# A nanobody against a halobacterial output domain

The target is a halobacterial output domain-containing protein from the archaeon Salinarchaeum, and the sequence used may be one domain of it. Its binding site brings together a strand, nearby helical segments and connecting loops.

Target sequence: MGDNGATPASVRVVRSLADAQGMDPSELTFRLGDVIDTDALDAMAAHDGNGWELSFEVEDHEVRVVPGEPIVVDGTEYH

Starting nanobody: QVQLQESGGGLVQAGGSLRLSCTASGRTISDLAIGWFRQAPGKDREFVAAINWNLKLTDNAGSVKGRFTISRDNAKNTVYLQMNSLKPEDTAVYYCAATDRALSFDPEEYDYWGQGTQVTVSS

Residues are numbered sequentially along each chain, not by an antibody scheme. All structures and outcomes here are computed, with no affinity measured.

At the start, the binder's CDR2 loop and adjoining framework form backbone hydrogen bonds with target Gly51, Glu53 and Ser55. Each mutant is compared with the working design, the best one so far.

## CDR2 along the target strand

The Asn54Glu mutant shows reduced predicted binding. In CDR2, Asn54 hydrogen-bonds to the backbone of target Val35, whereas glutamate packs against target Ile36 and bonds to the backbone of Asp37. A longer, negatively charged side chain may be costly beside that aspartate.

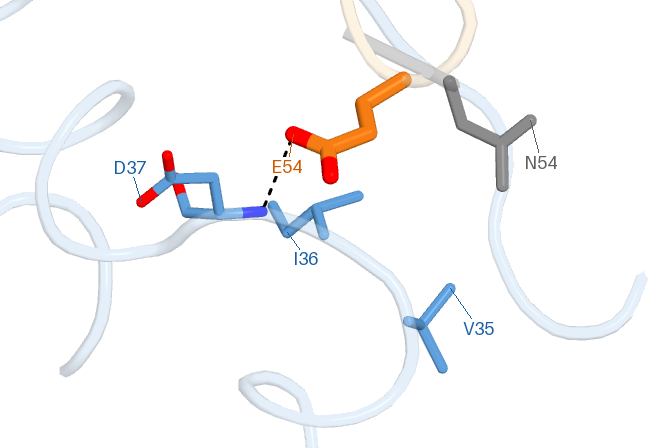
Asn54Glu near target Val35, Ile36 and Asp37, with the old side chain gray, the new one orange and target residues blue. Each close-up shows one of several predicted models, with close polar atoms joined by dashes; a bond that most other predictions lack is treated as absent in the text.

If Leu55Val is introduced, the prediction is impaired binding. Leu55 rests against a hydrophobic patch of target Ile36, Leu41, Leu54 and Phe56. The shorter valine loses Leu41 while keeping the rest, which suggests that reach matters here.

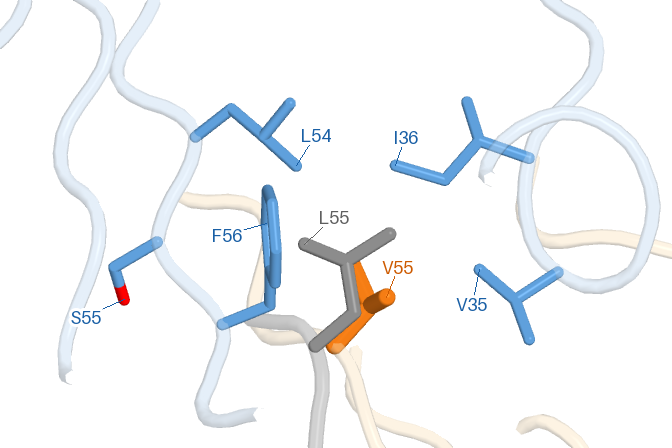
Leu55Val near target Val35, Ile36, Leu54, Ser55 and Phe56, with the old binder laid onto the new pose.

Applied to the working design, Thr58Ala disfavors modelled binding. The backbone hydrogen bond to target Glu53 survives, and binder Asn54 even gains contact with target Ile36, so the contacts do not explain the loss. Threonine's branched side chain may help keep this segment extended.

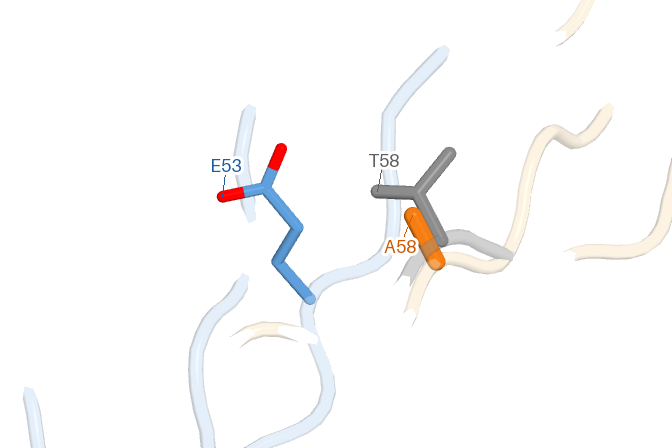
Thr58Ala beside target Glu53.

## CDR3 and the strand pairing

Leu103Ile, in CDR3, is predicted to destabilize binding. Both side chains only graze target Met44, leaving no clear explanation at the interface. Branching closer to the backbone could alter the loop's shape.

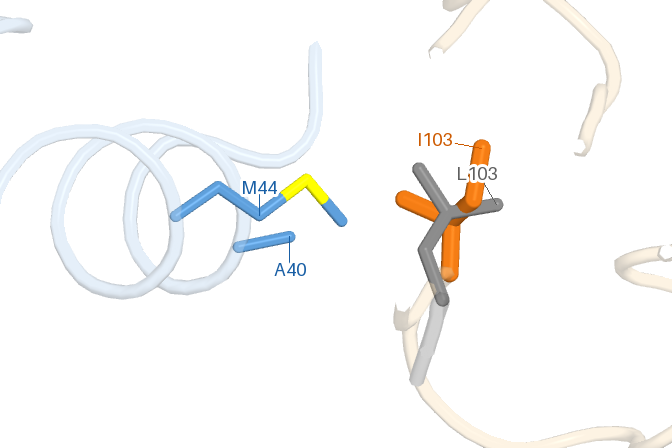
Leu103Ile near target Ala40 and Met44.

The computed effect of Lys56Gly is strongly unfavorable for binding. Lys56 pairs backbone to backbone with target Ser55, and the mutant cannot be placed on the target with confidence. Glycine can form the same bond in principle, but its flexibility may loosen this stretch of CDR2.

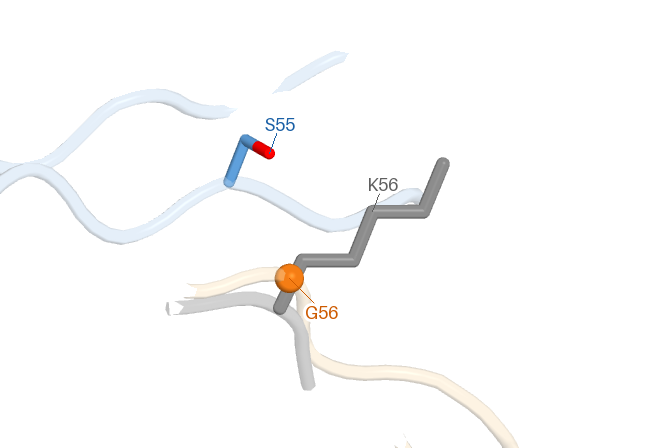
Lys56Gly beside target Ser55.

With Asp59Thr, the binder is expected to hold the target less tightly. Asp59, in CDR2, brushes target Gly51 and Trp52. Threonine adds a hydrogen bond to the Gly51 backbone, and binder Asn54 gains contact with target Ile36. These gains do not account for the result, a reminder that an extra bond need not make a better design.

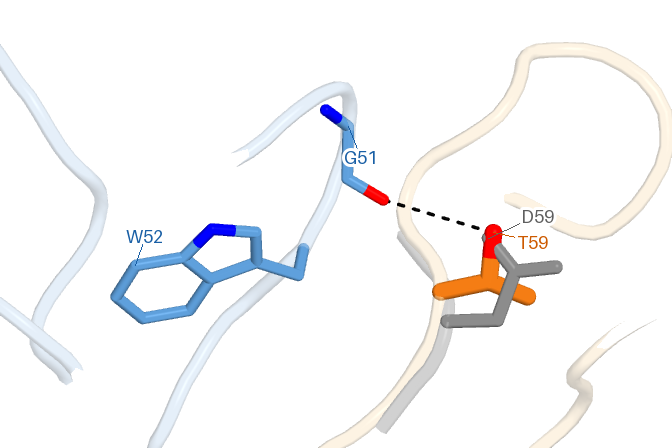
Asp59Thr near target Gly51 and Trp52.

The Phe105Ile mutant shows improved predicted binding. In CDR3, Phe105 lies against target Met44 and His47, while isoleucine meets target Trp52 instead. A smaller hydrophobic group may fit this end of the site more comfortably. The mutation joins the working design.

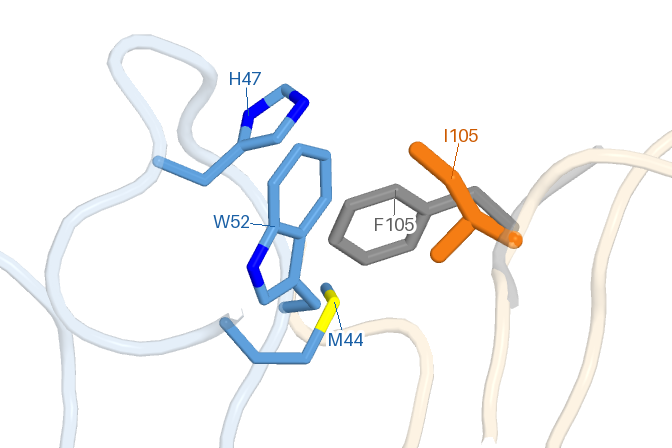
Phe105Ile near target Met44, His47 and Trp52.

## CDR2 and the target's hydrophobic face

If Asn54Ser is introduced, predicted binding improves. Serine trades the bond to target Val35 for packing against Ile36 and a bond to the backbone of Asp37. Nearby, binder Asn52 gains a hydrogen bond to target Asp37, and binder Trp53 and Leu55 now pack against that aspartate too.

Glutamate at position 54 has the same direct contacts as serine, without these neighboring gains. Serine's small size plausibly lets the whole loop settle closer. The working design now carries Phe105Ile/Asn54Ser.

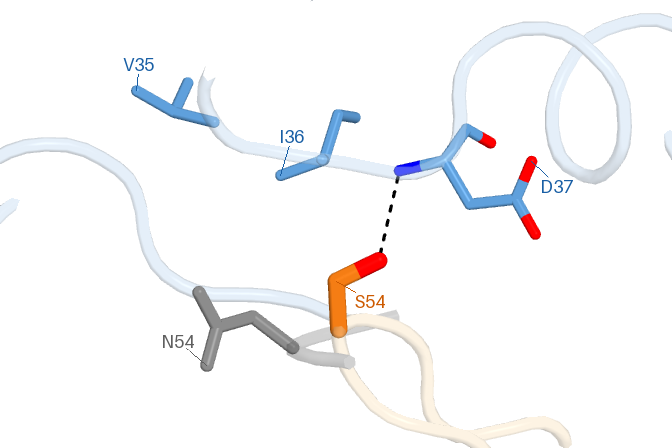
Asn54Ser near target Val35, Ile36 and Asp37.

Applied to this working design, Leu55His strongly disfavors modelled binding. Leu55 now nestles among target Ile36, Asp37, Ala40, Leu41, Leu54 and Phe56, whereas the histidine mutant has no reliable placement. A flat, polar ring probably suits this largely nonpolar hollow poorly.

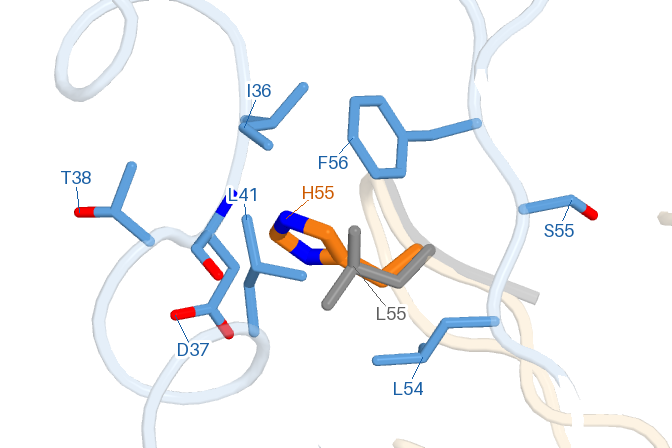
Leu55His laid onto the earlier design's pose, near target Ile36, Asp37, Thr38, Leu41, Leu54, Ser55 and Phe56.

Leu57Phe is predicted to be highly destabilizing for binding. Leucine and phenylalanine both contact target Met44, Trp52 and Leu54, so the partners alone do not explain the drop. The larger, rigid ring may fit awkwardly among them despite being hydrophobic.

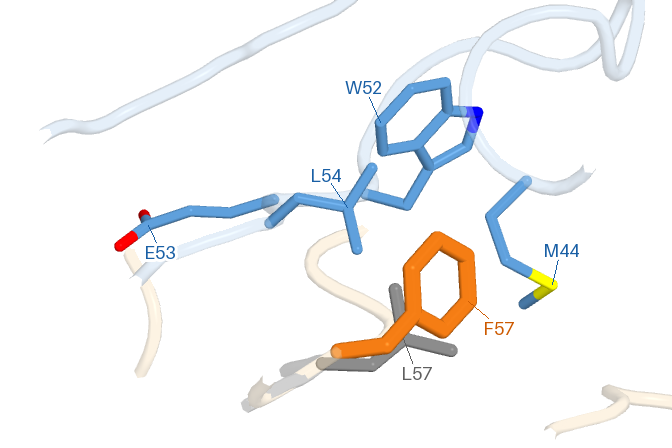
Leu57Phe near target Met44, Trp52, Glu53 and Leu54.

The computed effect of Leu57Gln on binding is very unfavorable. Leucine's packing against target Met44, Trp52 and Leu54 gives way to an uncertain complex. Glutamine is similar in size, but its amide would probably lose water here without finding replacement hydrogen bonds.

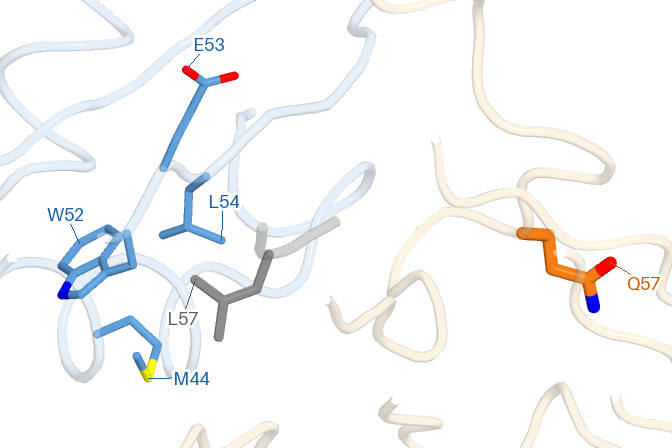
Leu57Gln laid onto the earlier design's pose, near target Met44, Trp52, Glu53 and Leu54.

With Ser54Arg, the binder is expected to hold the target far less tightly. The binder shifts position, and arginine lies against target Phe30 and Val35 instead of Ile36 and Asp37. Binder Asn52 loses its bond to target Asp37, and binder Trp53 leaves target Ile36 and Asp37. A positive charge might look attractive near an aspartate, but arginine seems too large for serine's place.

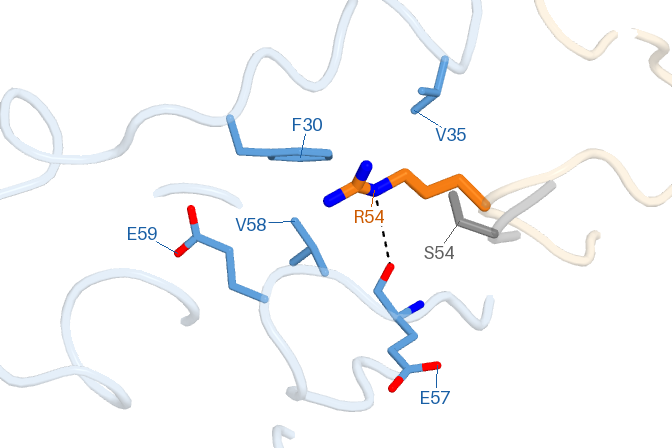
Ser54Arg near target Phe30, Val35, Glu57, Val58 and Glu59, with the old binder laid onto the new pose.

## The CDR3 edge and the CDR2 side chains

The Leu103Ser mutant shows sharply reduced predicted binding. No dependable pose emerges, although Leu103 only skims target Met44. So light a contact hardly explains the loss. Together with the isoleucine result, this suggests that leucine supports the binder's own loop conformation.

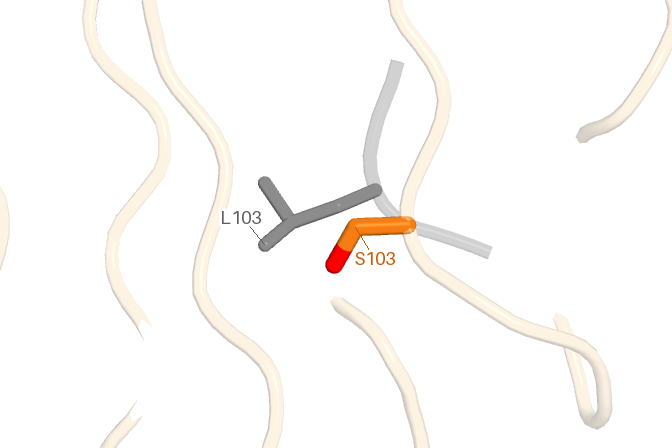
Leu103Ser, with no target residue close enough to be drawn.

If Leu57Glu is introduced, the prediction is severely impaired binding. The model no longer settles on a trustworthy arrangement. Placing a carboxylate where leucine meets target Met44, Trp52 and Leu54 would bury a charge in a nonpolar setting. Taken with phenylalanine and glutamine, this suggests that both shape and hydrophobicity matter.

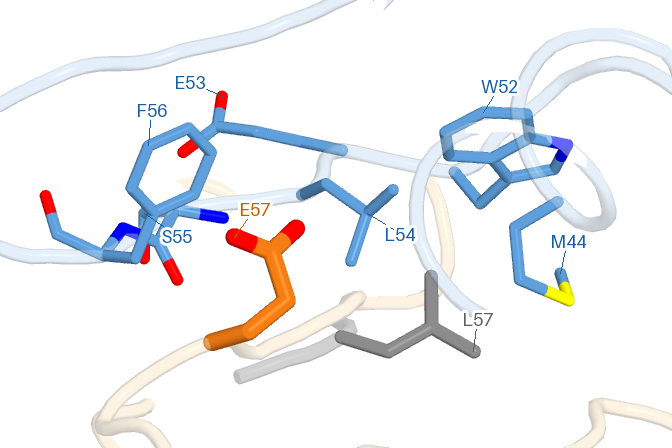
Leu57Glu laid onto the earlier design's pose, near target Met44, Trp52, Glu53, Leu54, Ser55 and Phe56.

Applied to the working design, Trp53Met heavily disfavors modelled binding. The CDR2 tryptophan covers target Val35, Ile36 and Asp37, while methionine keeps no lasting contact. Binder Asn52 and Leu55 also lose their hold on target Asp37. The broad indole ring appears to steady its neighbors in a way that a flexible chain cannot.

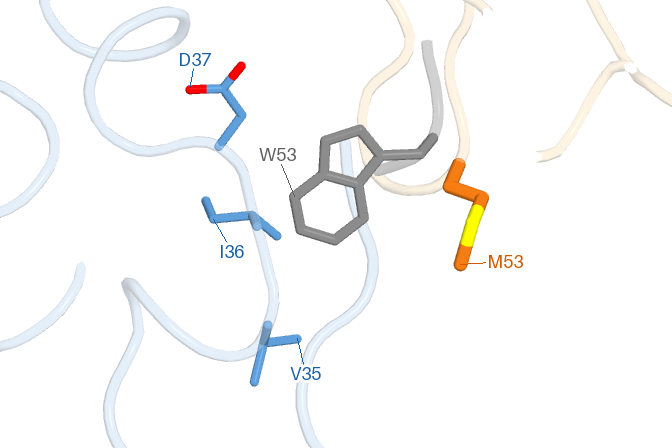
Trp53Met near target Val35, Ile36 and Asp37.

Leu55Val, now on the Phe105Ile/Asn54Ser background, is predicted to destabilize binding. Valine retains target Leu54 and Phe56 but gives up Ile36, Asp37, Ala40 and Leu41. It seems long enough to reach the strand, yet too short to span the hollow.

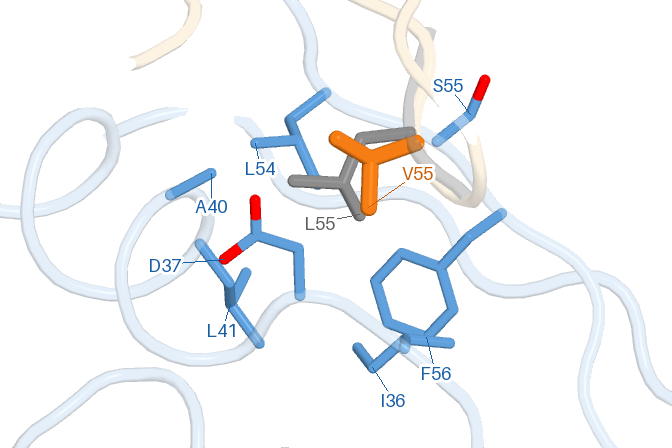
Leu55Val near target Ile36, Asp37, Ala40, Leu41, Leu54, Ser55 and Phe56.

The computed effect of Trp53Val is markedly unfavorable for binding. Valine fails to maintain tryptophan's contacts with target Val35, Ile36 and Asp37, and binder Asn52 and Leu55 again let go of that aspartate. As with methionine, hydrophobicity without a broad surface appears insufficient.

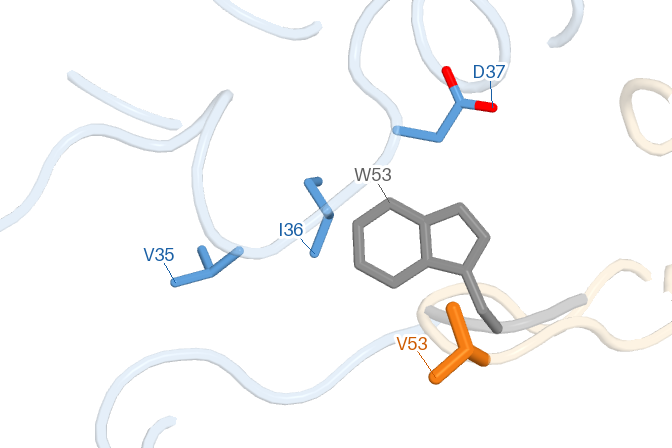
Trp53Val near target Val35, Ile36 and Asp37.

With Leu55Tyr, the binder is expected to grip the target much more weakly. Its position becomes uncertain, so no new contacts can be trusted. Tyrosine's ring and hydroxyl probably overfill the space that leucine occupies between target Ile36, Leu41, Leu54 and Phe56.

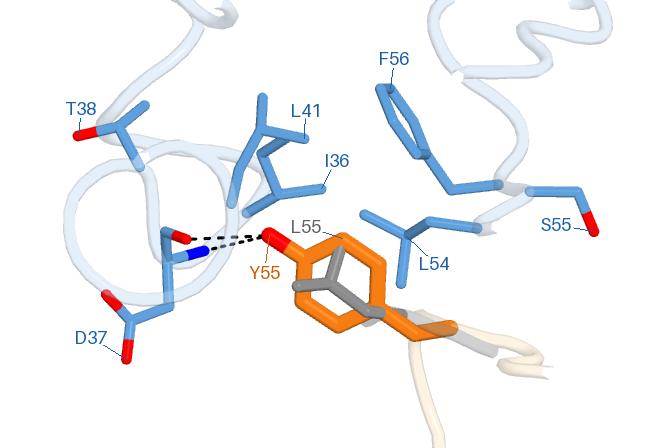
Leu55Tyr near target Ile36, Asp37, Thr38, Leu41, Leu54, Ser55 and Phe56.

The Ser54His mutant shows greatly reduced predicted binding. Serine sits against target Ile36 and bonds to the Asp37 backbone, whereas histidine yields no convincing complex. This fits the inference from asparagine, glutamate and arginine that the position has little room to spare.

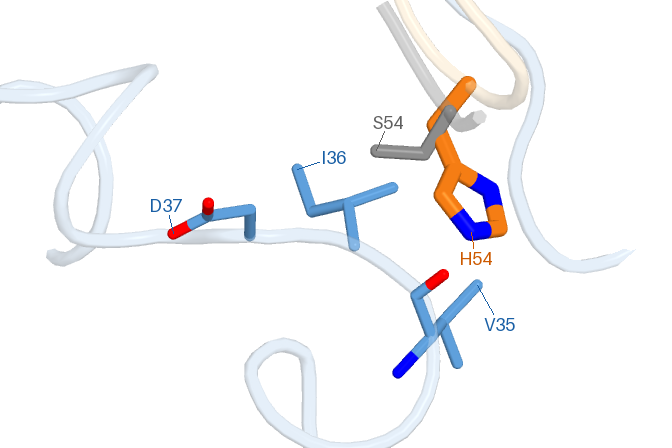
Ser54His near target Val35, Ile36 and Asp37.

## The complete interface

The best design overall is Asn54Ser/Phe105Ile. Its predicted binding is far better than that of the starting nanobody, and its interface is modelled with confidence.

Final nanobody: QVQLQESGGGLVQAGGSLRLSCTASGRTISDLAIGWFRQAPGKDREFVAAINWSLKLTDNAGSVKGRFTISRDNAKNTVYLQMNSLKPEDTAVYYCAATDRALSIDPEEYDYWGQGTQVTVSS

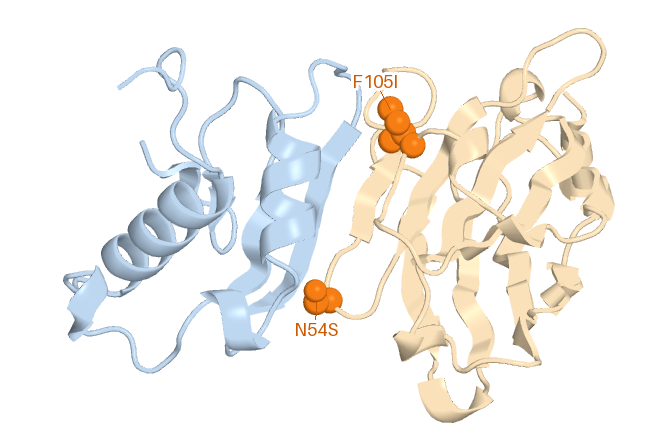
The whole final complex, with the target pale blue, the binder pale orange and the side chains that differ from the start as orange spheres.

## What this target wants from a binder

The predictions favor an interface carried by CDR2 and the adjoining framework. Binder Lys56 and Thr58 pair through their backbones with target Ser55 and Glu53, while binder Asn60 and Ala61 bond to target Gly51. Side chains seem to matter even here, since glycine at 56, alanine at 58 and threonine at 59 all lower predicted binding.

Leucine is favored at binder position 55, between the target's helical segments and strand, and at 57, against target Met44, Trp52 and Leu54. The models argue against shortening 55, making 57 polar or charged, or putting a ring at either.

Around target Val35 to Asp37, they favor a broad tryptophan at binder position 53 and a small serine at 54, with binder Asn52 bonding to the aspartate. Smaller hydrophobic residues at 53 and bulky or charged ones at 54 fare worse.

In CDR3, the predictions favor keeping Leu103 and choosing isoleucine over phenylalanine at 105. Neither is among the final design's main contacts, so their contribution may be indirect.